Interviewer: What surface of the target does this nanobody cover?

Designer: A patch of strands and loops on a DUF7683 domain-containing protein from Nocardia, mixing exposed aromatic rings with acidic side chains. All structures and binding effects here are inferred by computation, not observed.

Interviewer: The target sequence is: MRLVVTVFDNASAGLVEEVDVTAVGHESAAELLGVPFENLVYVQPLNSEQVSEISRRTGIALTVDTDKRSYFLEGQAEFPGETWPPVDADE

The starting nanobody is: QVQLQESGGGLVQAGGSLRLSCAASGSTIKRYLMGWYRQAPGKQRELVAVIGYFGANYADSVKGRFTISRDNAKNTVYLQMDSLRPEDTAVYYCNARERAGSRTSYWGQGTQVTVSS

The predicted pose of the binder on its target:
């Protein structure tokens, strides 16, 4: 599973940036978000502290400006054709 | 492809409470990142709260006062606003954003919240 930070502009809700942060590690990301590992397949909102910590752990520069931007962590399947997520997100 | 309709806005005294609703149709909200944004006159629209499948985040200015929630059976998202202040006065908008691989988001028409001092 790839991990991606997506960045949206608050005024337009338009996508500003996508950053591959898979190097943060799946267990590390789950711990940082306080969610079960299996829930990383769903879009998770990030606060400023979580964005900064991802930036620190990966060495990837991520500008934090939560007044103007919204940040999310998204899991993506590595392999086409996989049943993903493994369980219906509705339950 | 999702249509959003906000309701629940109005005039309220400082210290009071309101509950906003965002009813969705055309698609189920459970796969969307749902959010509330607000825009005061002359200001840029700002994020208030966002709720994913799991977990929610809030702007610092509303933490501890506002609660976002969802009812997937009613296809509706709520914003419970407590301890309201005059600076919370704004038009509040619901937003639905599709998951990874999509750049599309959908907006409601907005509902006015006015907090008198």
């Amino acid at each position: 599973m790839r991990l991606v930070v997506t960045v949206f502009d608050n005024a337009s809700a338009g996508l500003v940036e996508e950053v591959d942060v898979t190097a943060v590690g799946h267990e590390s990301a789950a711990e940082l978000l306080g969610v079960p590992f299996e829930n990383l397949v769903y879009v998770q909102p990030l606060n400023s502290e979580q964005v900064s910590e991802i930036s620190r752990r990966t060495g990837i520069a991520l500008t934090v400006d939560t007044d103007k931007r919204s940040y999310f962590l998204e899991g993506q399947a590595e392999f086409p054709g996989e049943t993903w997520p493994p369980v219906d997100a509705d339950e | 492809q999702v249509q959003l309709q906000e309701s629940g806005g109005g005039l309220v005294q400082a210290g009071g409470s309101l509950r906003l609703s965002c009813a969705a149709s055309g698609s189920t909200i459970k796969r969307y990142l749902m959010g509330w944004y607000r825009q005061a006159p002359g200001k840029q629209r700002e994020l208030v709260a966002v709720i994913g499948y799991f977990g929610a985040n809030y702007a610092d200015s509303v933490k501890g006062r506002f609660t976002i929630s969802r009812d997937n059976a009613k296809n509706t998202v709520y914003l419970q606003m407590d301890s309201l202040r005059p600076e919370d006065t704004a038009v509040y908008y619901c937003n639905a954003r599709e998951r990874a691989g999509s750049r599309t988001s959908y907006w409601g028409q907005g509902t006015q919240v006015t907090v008198s001092s």

Numbering runs sequentially along each chain, with no antibody scheme. The first mutant has phenylalanine in place of the binder's Tyr53, in CDR2. What happens?

Designer: Tyr53 rests against the target's Tyr42. With the substitution, predicted binding is stronger, making this the incumbent, our best design so far. Phe53 keeps that contact, and the binder's Arg103 gains one with target Glu74. The hydroxyl may cost water contacts without gaining a partner.

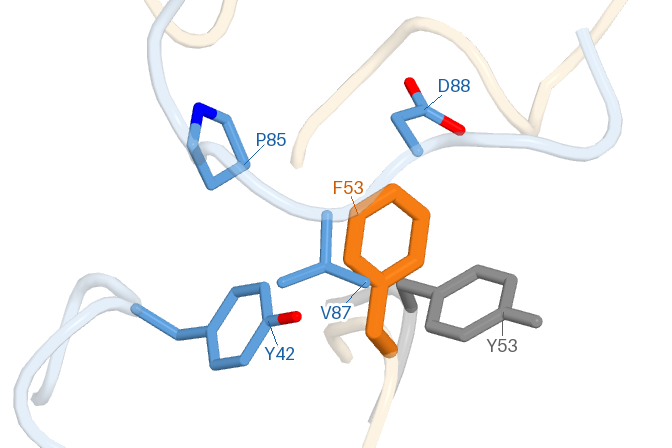
Phenylalanine (orange) in place of Tyr53 (gray), with target residues including Tyr42 and Pro85 in blue. Throughout, dashed lines are the polar contacts of just the one model drawn; some don't hold up in repeat predictions, and the text doesn't count them.

Interviewer: And glutamate in place of the neighboring Phe54?

Designer: Phe54 lies against target Asn39 and Tyr42. The mutant underperforms in silico and is dropped. It has no reliable docked position, so I can only suggest that, in this version of the loop, glutamate fails to make up for the ring.

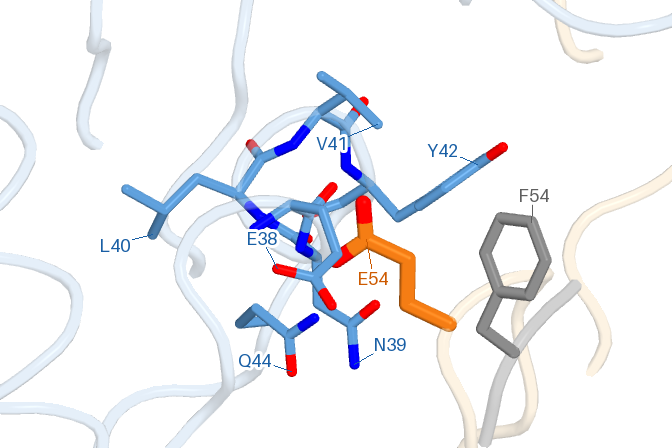
Glutamate in place of Phe54, near target Asn39, Tyr42 and Gln44.

Interviewer: What about phenylalanine in place of Arg103 and threonine in place of Ser105, both in CDR3?

Designer: Arg103 touches target Phe8 and forms salt bridges with Glu18 and Glu74, while Ser105 grazes target Ala13. Predicted affinity decreases sharply, and the incumbent stays. The binder's placement is uncertain. Phenylalanine cannot form salt bridges, a plausible cause, though threonine may contribute.

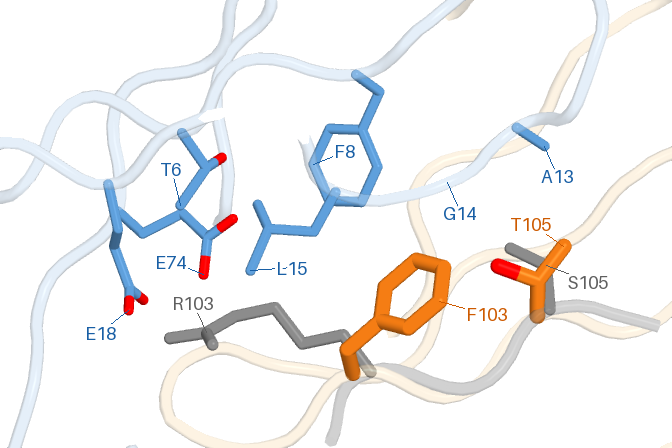
Phenylalanine and threonine in place of Arg103 and Ser105, with target Phe8, Ala13, Glu18 and Glu74.

Interviewer: Next is arginine in place of Lys30, in CDR1, with phenylalanine in place of Arg99, in CDR3.

Designer: Lys30 just brushes target Asp90 and Glu91, and Arg99 does the same to target Pro85. Predicted binding is weaker, so neither is kept. With no trustworthy model of the complex, I cannot tell which is responsible.

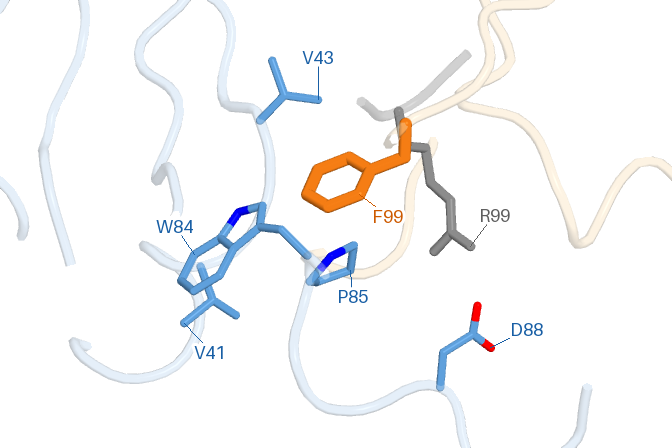
Phenylalanine in place of Arg99, near target Val43, Trp84 and Pro85.

Interviewer: How about arginine in place of the binder's Leu33, in CDR1, and isoleucine in place of Phe54?

Designer: Leu33 lightly touches target Val43, and Phe54 meets target Asn39 and Tyr42. This pair underperforms badly in silico and is set aside. Its docking is unresolved. Arginine could be bringing charge into a greasy spot, or isoleucine could fit poorly where a flat ring sat.

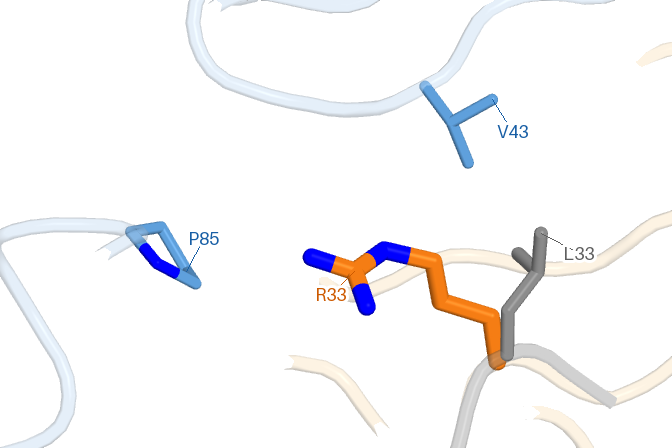
Arginine in place of binder Leu33, near target Val43 and Pro85.

Interviewer: What does leucine in place of Gly55, in CDR2, do?

Designer: Gly55 has no consistent contact with the target. Predicted affinity increases, and this mutant becomes the incumbent. Leu55 nestles against the target's Leu33, Val35, Gln44 and Pro45, and its backbone hydrogen-bonds to that Gln44. Elsewhere, binder Arg99 reaches target Val43, while Arg103 loosens its packing against target Glu74. Leucine probably fills a largely hydrophobic space that glycine leaves empty.

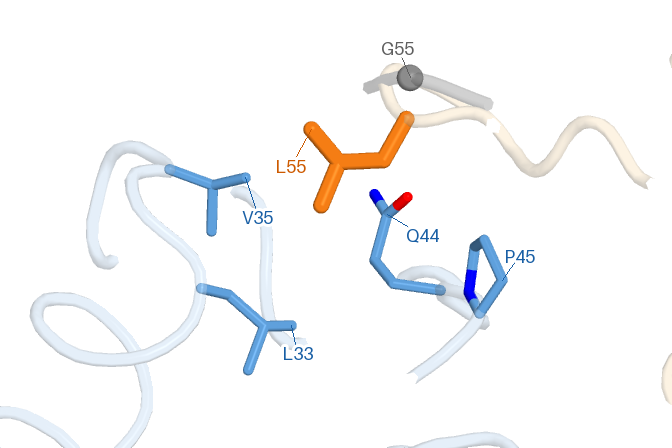
Leucine in place of Gly55, with target Leu33, Val35, Gln44 and Pro45.

Interviewer: Then comes serine in place of the binder's Leu33, with arginine in place of Phe53.

Designer: In the incumbent, Leu33 sits against target Phe72, and Phe53 against target Tyr42 and Glu91. Predicted binding is much weaker, and both substitutions are discarded. No dependable arrangement emerges, but two hydrophobic partners of target rings turn polar at once, which may be the cause.

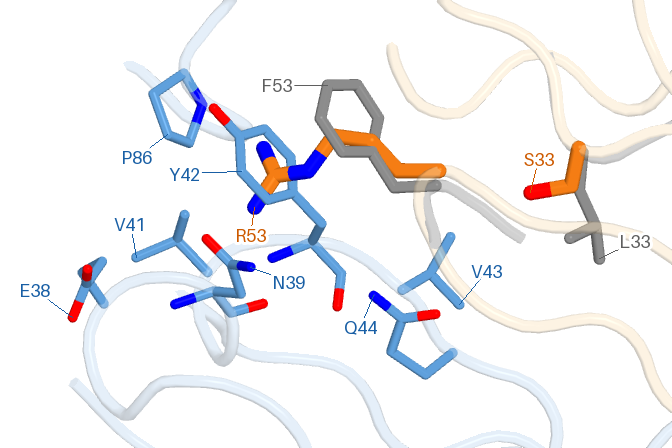
Serine and arginine in place of binder Leu33 and Phe53, near target Tyr42, Val43 and Gln44.

Interviewer: Suppose it is arginine in place of Leu33 and valine in place of Phe53?

Designer: The same contacts with target Phe72, Tyr42 and Glu91 are at stake. Predicted affinity decreases steeply, leaving the incumbent unchanged. The binding geometry is unclear. Valine is hydrophobic but may be too short, and arginine may suit Phe72's surroundings poorly.

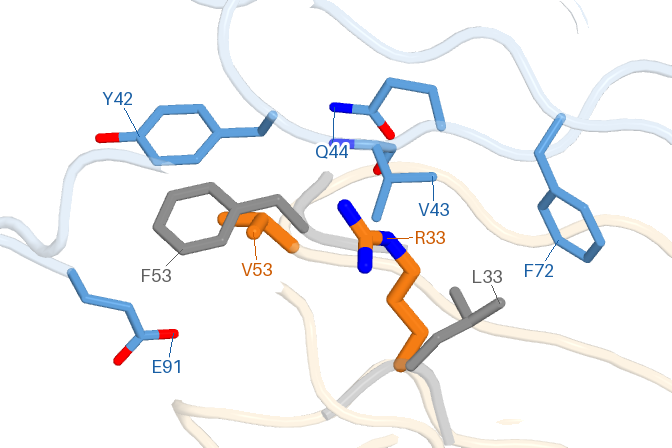
Arginine and valine in place of binder Leu33 and Phe53, near target Tyr42 and Phe72.

Interviewer: And aspartate in place of Leu33, with histidine in place of Phe54?

Designer: Leu33 contacts target Phe72. Phe54 touches target Asn39 and Tyr42, and its backbone hydrogen-bonds to target Gln44. The mutant underperforms by a wide margin in silico and is not kept. It cannot be placed with confidence. Every polar replacement for Leu33 accompanies a large predicted loss, suggesting a hydrophobic requirement, although none comes alone.

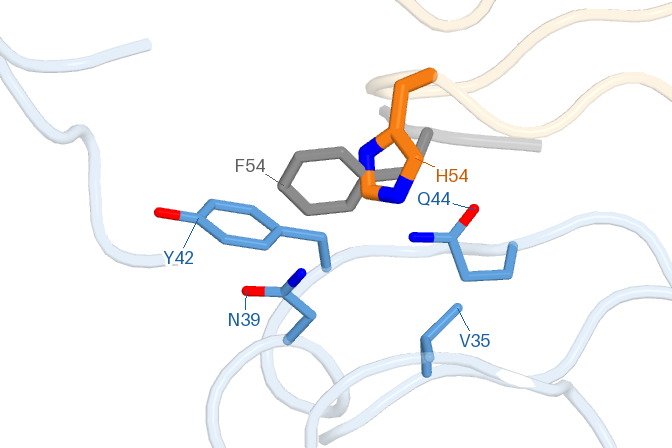
Histidine in place of Phe54, near target Val35, Asn39, Tyr42 and Gln44.

Interviewer: What about alanine in place of Ser105 by itself?

Designer: Ser105 only skims target Ala13. Predicted binding is weaker, so serine stays. Alanine skims it too, and binder Arg97 even gains contact and a backbone hydrogen bond with Ala13. The contacts don't explain the loss.

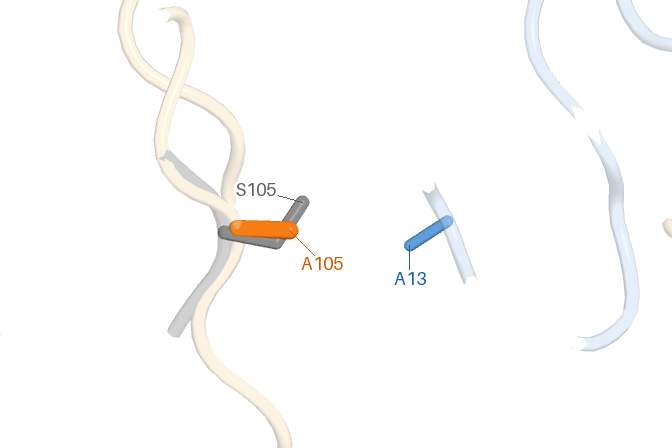
Alanine in place of Ser105, beside target Ala13.

Interviewer: And histidine in place of Arg103?

Designer: Arg103 lies on target Phe8 and pairs with Glu18 and Glu74. Predicted affinity decreases, and arginine is retained. His103 still touches Phe8 but makes neither salt bridge, probably because it is shorter and mostly neutral. New contacts from binder Lys30 to target Glu91 and binder Arg45 to target Ala11 apparently don't compensate.

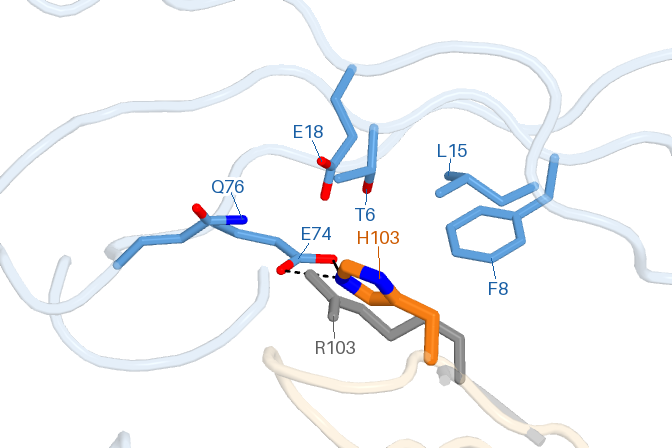
Histidine in place of Arg103, with target Phe8, Glu18 and Glu74.

Interviewer: Now glutamate in place of Phe54, together with phenylalanine in place of Arg99?

Designer: Phe54 has its contacts with target Asn39, Tyr42 and Gln44, and Arg99 touches target Val43. The mutant outperforms the incumbent in silico and succeeds it. Glu54 meets target Val35, hydrogen-bonds to Asn39 and Gln44, and keeps the backbone bond. Phe99 settles among target Tyr42, Val43, Glu74 and Pro85. Nearby, binder Phe53 gains target Asn39, while binder Val50 and Asn57 lose some packing.

Both substitutions appear in earlier losing mutants, which lack Leu55. Perhaps that leucine positions the loop for glutamate's hydrogen bonds, or Phe99 makes up for the ring lost beside Tyr42. Neither substitution can take the credit alone.

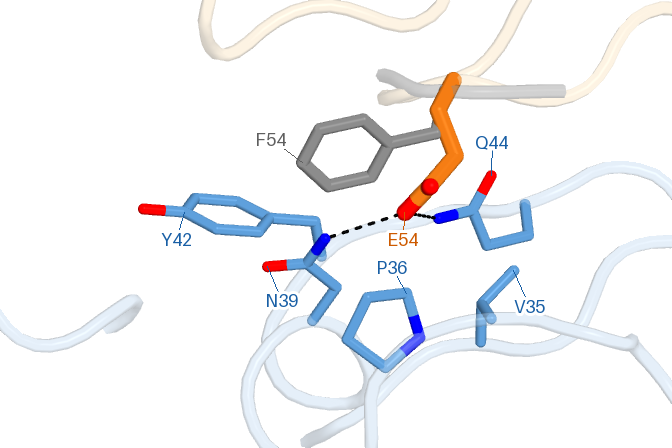
Glutamate in place of Phe54, with target Val35, Asn39 and Gln44.

Interviewer: What follows from phenylalanine in place of Arg31, in CDR1, and glycine in place of Ala100, in CDR3?

Designer: Arg31 has no lasting target contact. Ala100 touches target Trp84 and hydrogen-bonds through its backbone to target Glu74. Predicted binding is about the same, so the incumbent holds. Phe31 picks up target Tyr42 and Val87, while Gly100 keeps the hydrogen bond but loses Trp84. The effects may cancel, or both may be small.

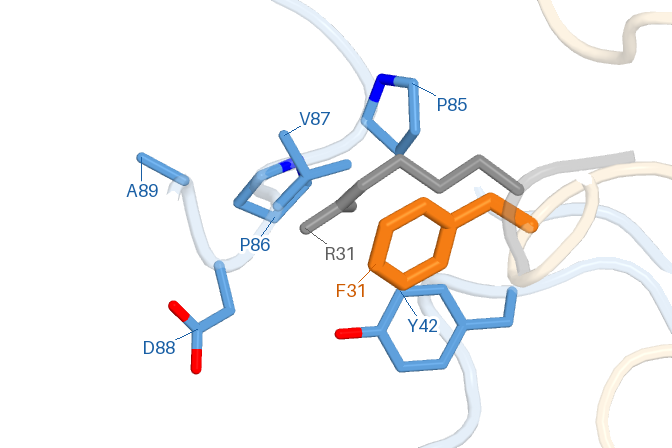
Phenylalanine in place of Arg31, with target Tyr42 and Val87.

Interviewer: And glycine in place of Arg31, with tyrosine in place of Phe53?

Designer: Arg31 is again without a regular partner. Phe53 touches target Asn39 and Tyr42 and shares a backbone hydrogen bond with Val43. This mutant underperforms in silico and is left behind. Tyr53 keeps those contacts and Gly31 makes none, but among other shifts, binder Ala100 loses its bond to target Glu74. The result fits the earlier preference for phenylalanine, though glycine could also loosen CDR1.

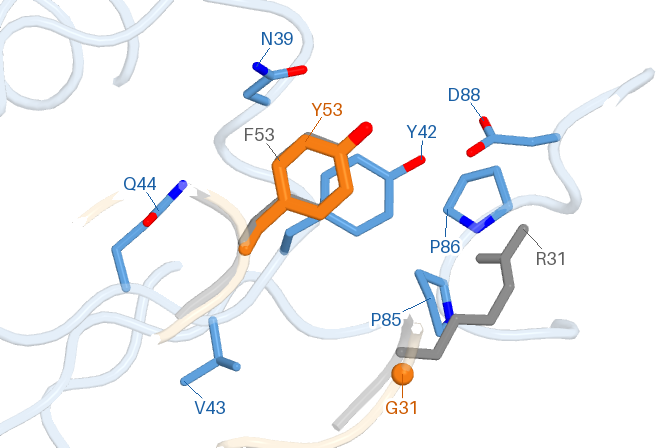
Tyrosine and glycine in place of Phe53 and Arg31, with target Asn39, Tyr42 and Val43.

Interviewer: How does glutamine in place of Ser105 fare?

Designer: Serine makes its glancing contact with target Ala13. Predicted affinity is essentially unchanged, and the incumbent remains. Gln105 hydrogen-bonds to Ala13's backbone, and binder Arg31 reaches target Tyr42 and Val87. However, binder Leu33 loses target Val43, and Arg103 loses target Phe8 and Glu74, so this may be an even trade.

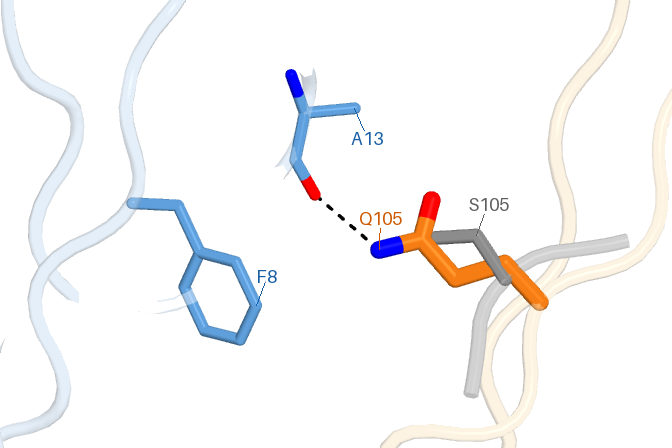
Glutamine in place of Ser105, with target Phe8 and Ala13.

Interviewer: What about methionine in place of Arg97, in CDR3?

Designer: Arg97 lies against both Phe8 and Phe72 of the target. Predicted binding is far weaker, so arginine stays. Met97 touches Phe8 and Ala13 but not Phe72, and binder Leu33, Phe99 and Arg103 each lose a contact. Arginine's flat, charged tip suits aromatic rings, and probably steadies its neighbors in a way methionine cannot.

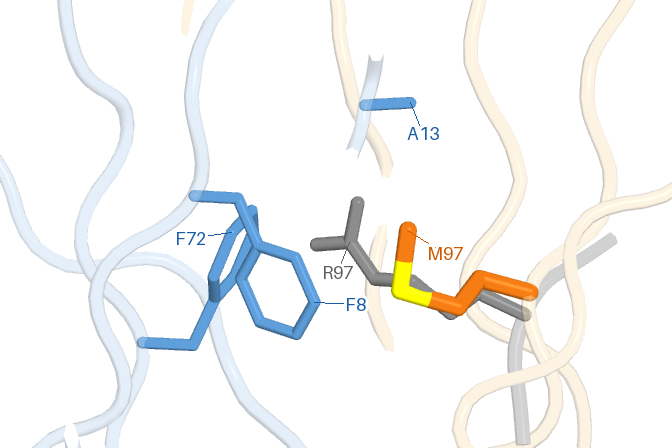
Methionine in place of Arg97, with target Phe8, Ala13 and Phe72.

Interviewer: And glycine in place of Ser105?

Designer: That faint touch on target Ala13 is again serine's only contact. Predicted affinity decreases, and the substitution is not adopted. Gly105 has no persistent partner. Binder Leu33 and Arg103 lose the same contacts as with glutamine, here without a hydrogen bond to Ala13 in exchange. Since alanine also underperforms, a polar side chain may help here.

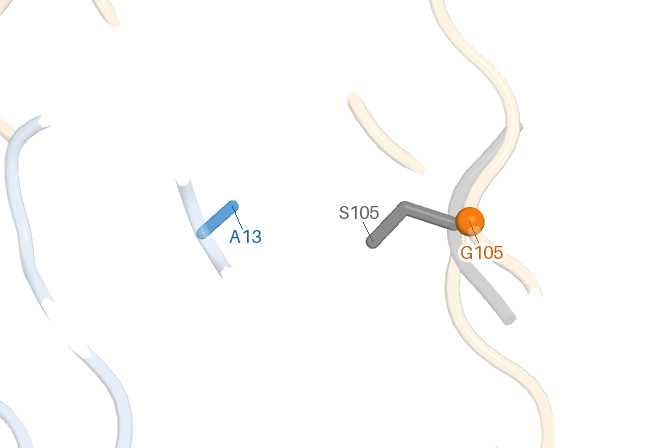
Glycine in place of Ser105, beside target Ala13.

Interviewer: Which design is best overall?

Designer: The one carrying Phe53, Glu54, Leu55 and Phe99. Its predicted binding is far stronger than the starting nanobody's, and its interface is modelled with confidence.

Its sequence is: QVQLQESGGGLVQAGGSLRLSCAASGSTIKRYLMGWYRQAPGKQRELVAVIGFELANYADSVKGRFTISRDNAKNTVYLQMDSLRPEDTAVYYCNAREFAGSRTSYWGQGTQVTVSS

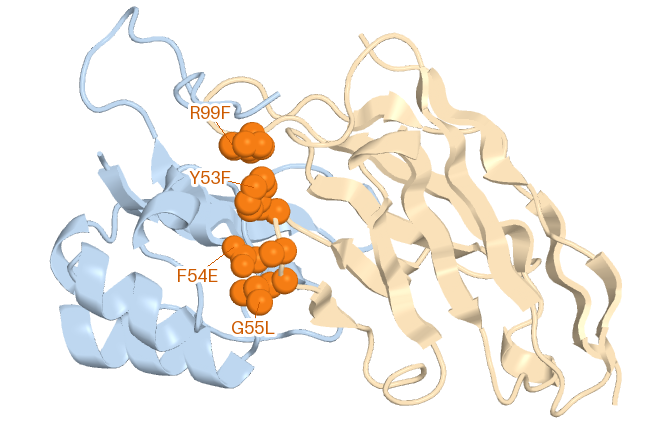
The whole final complex, with the target pale blue, the binder pale orange and side chains that differ from the start as orange spheres.

Interviewer: So what does this target want from a binder?

Designer: The predictions favor leucine at binder position 55, against the hydrophobic patch around target Val35 and Pro45, and phenylalanine at 53, against target Tyr42. With those present, they favor glutamate at 54, hydrogen-bonding to target Asn39 and Gln44, combined with phenylalanine at 99, between target Tyr42 and Pro85. They also favor keeping Arg97 against target Phe8 and Phe72, and Arg103 paired with target Glu18 and Glu74.

They argue against replacing either arginine, against alanine or glycine at 105 and, less directly, against polar or charged residues at binder position 33, beside target Phe72. Extra contacts alone do not ensure stronger predicted binding, and a substitution's value can depend on its neighbors.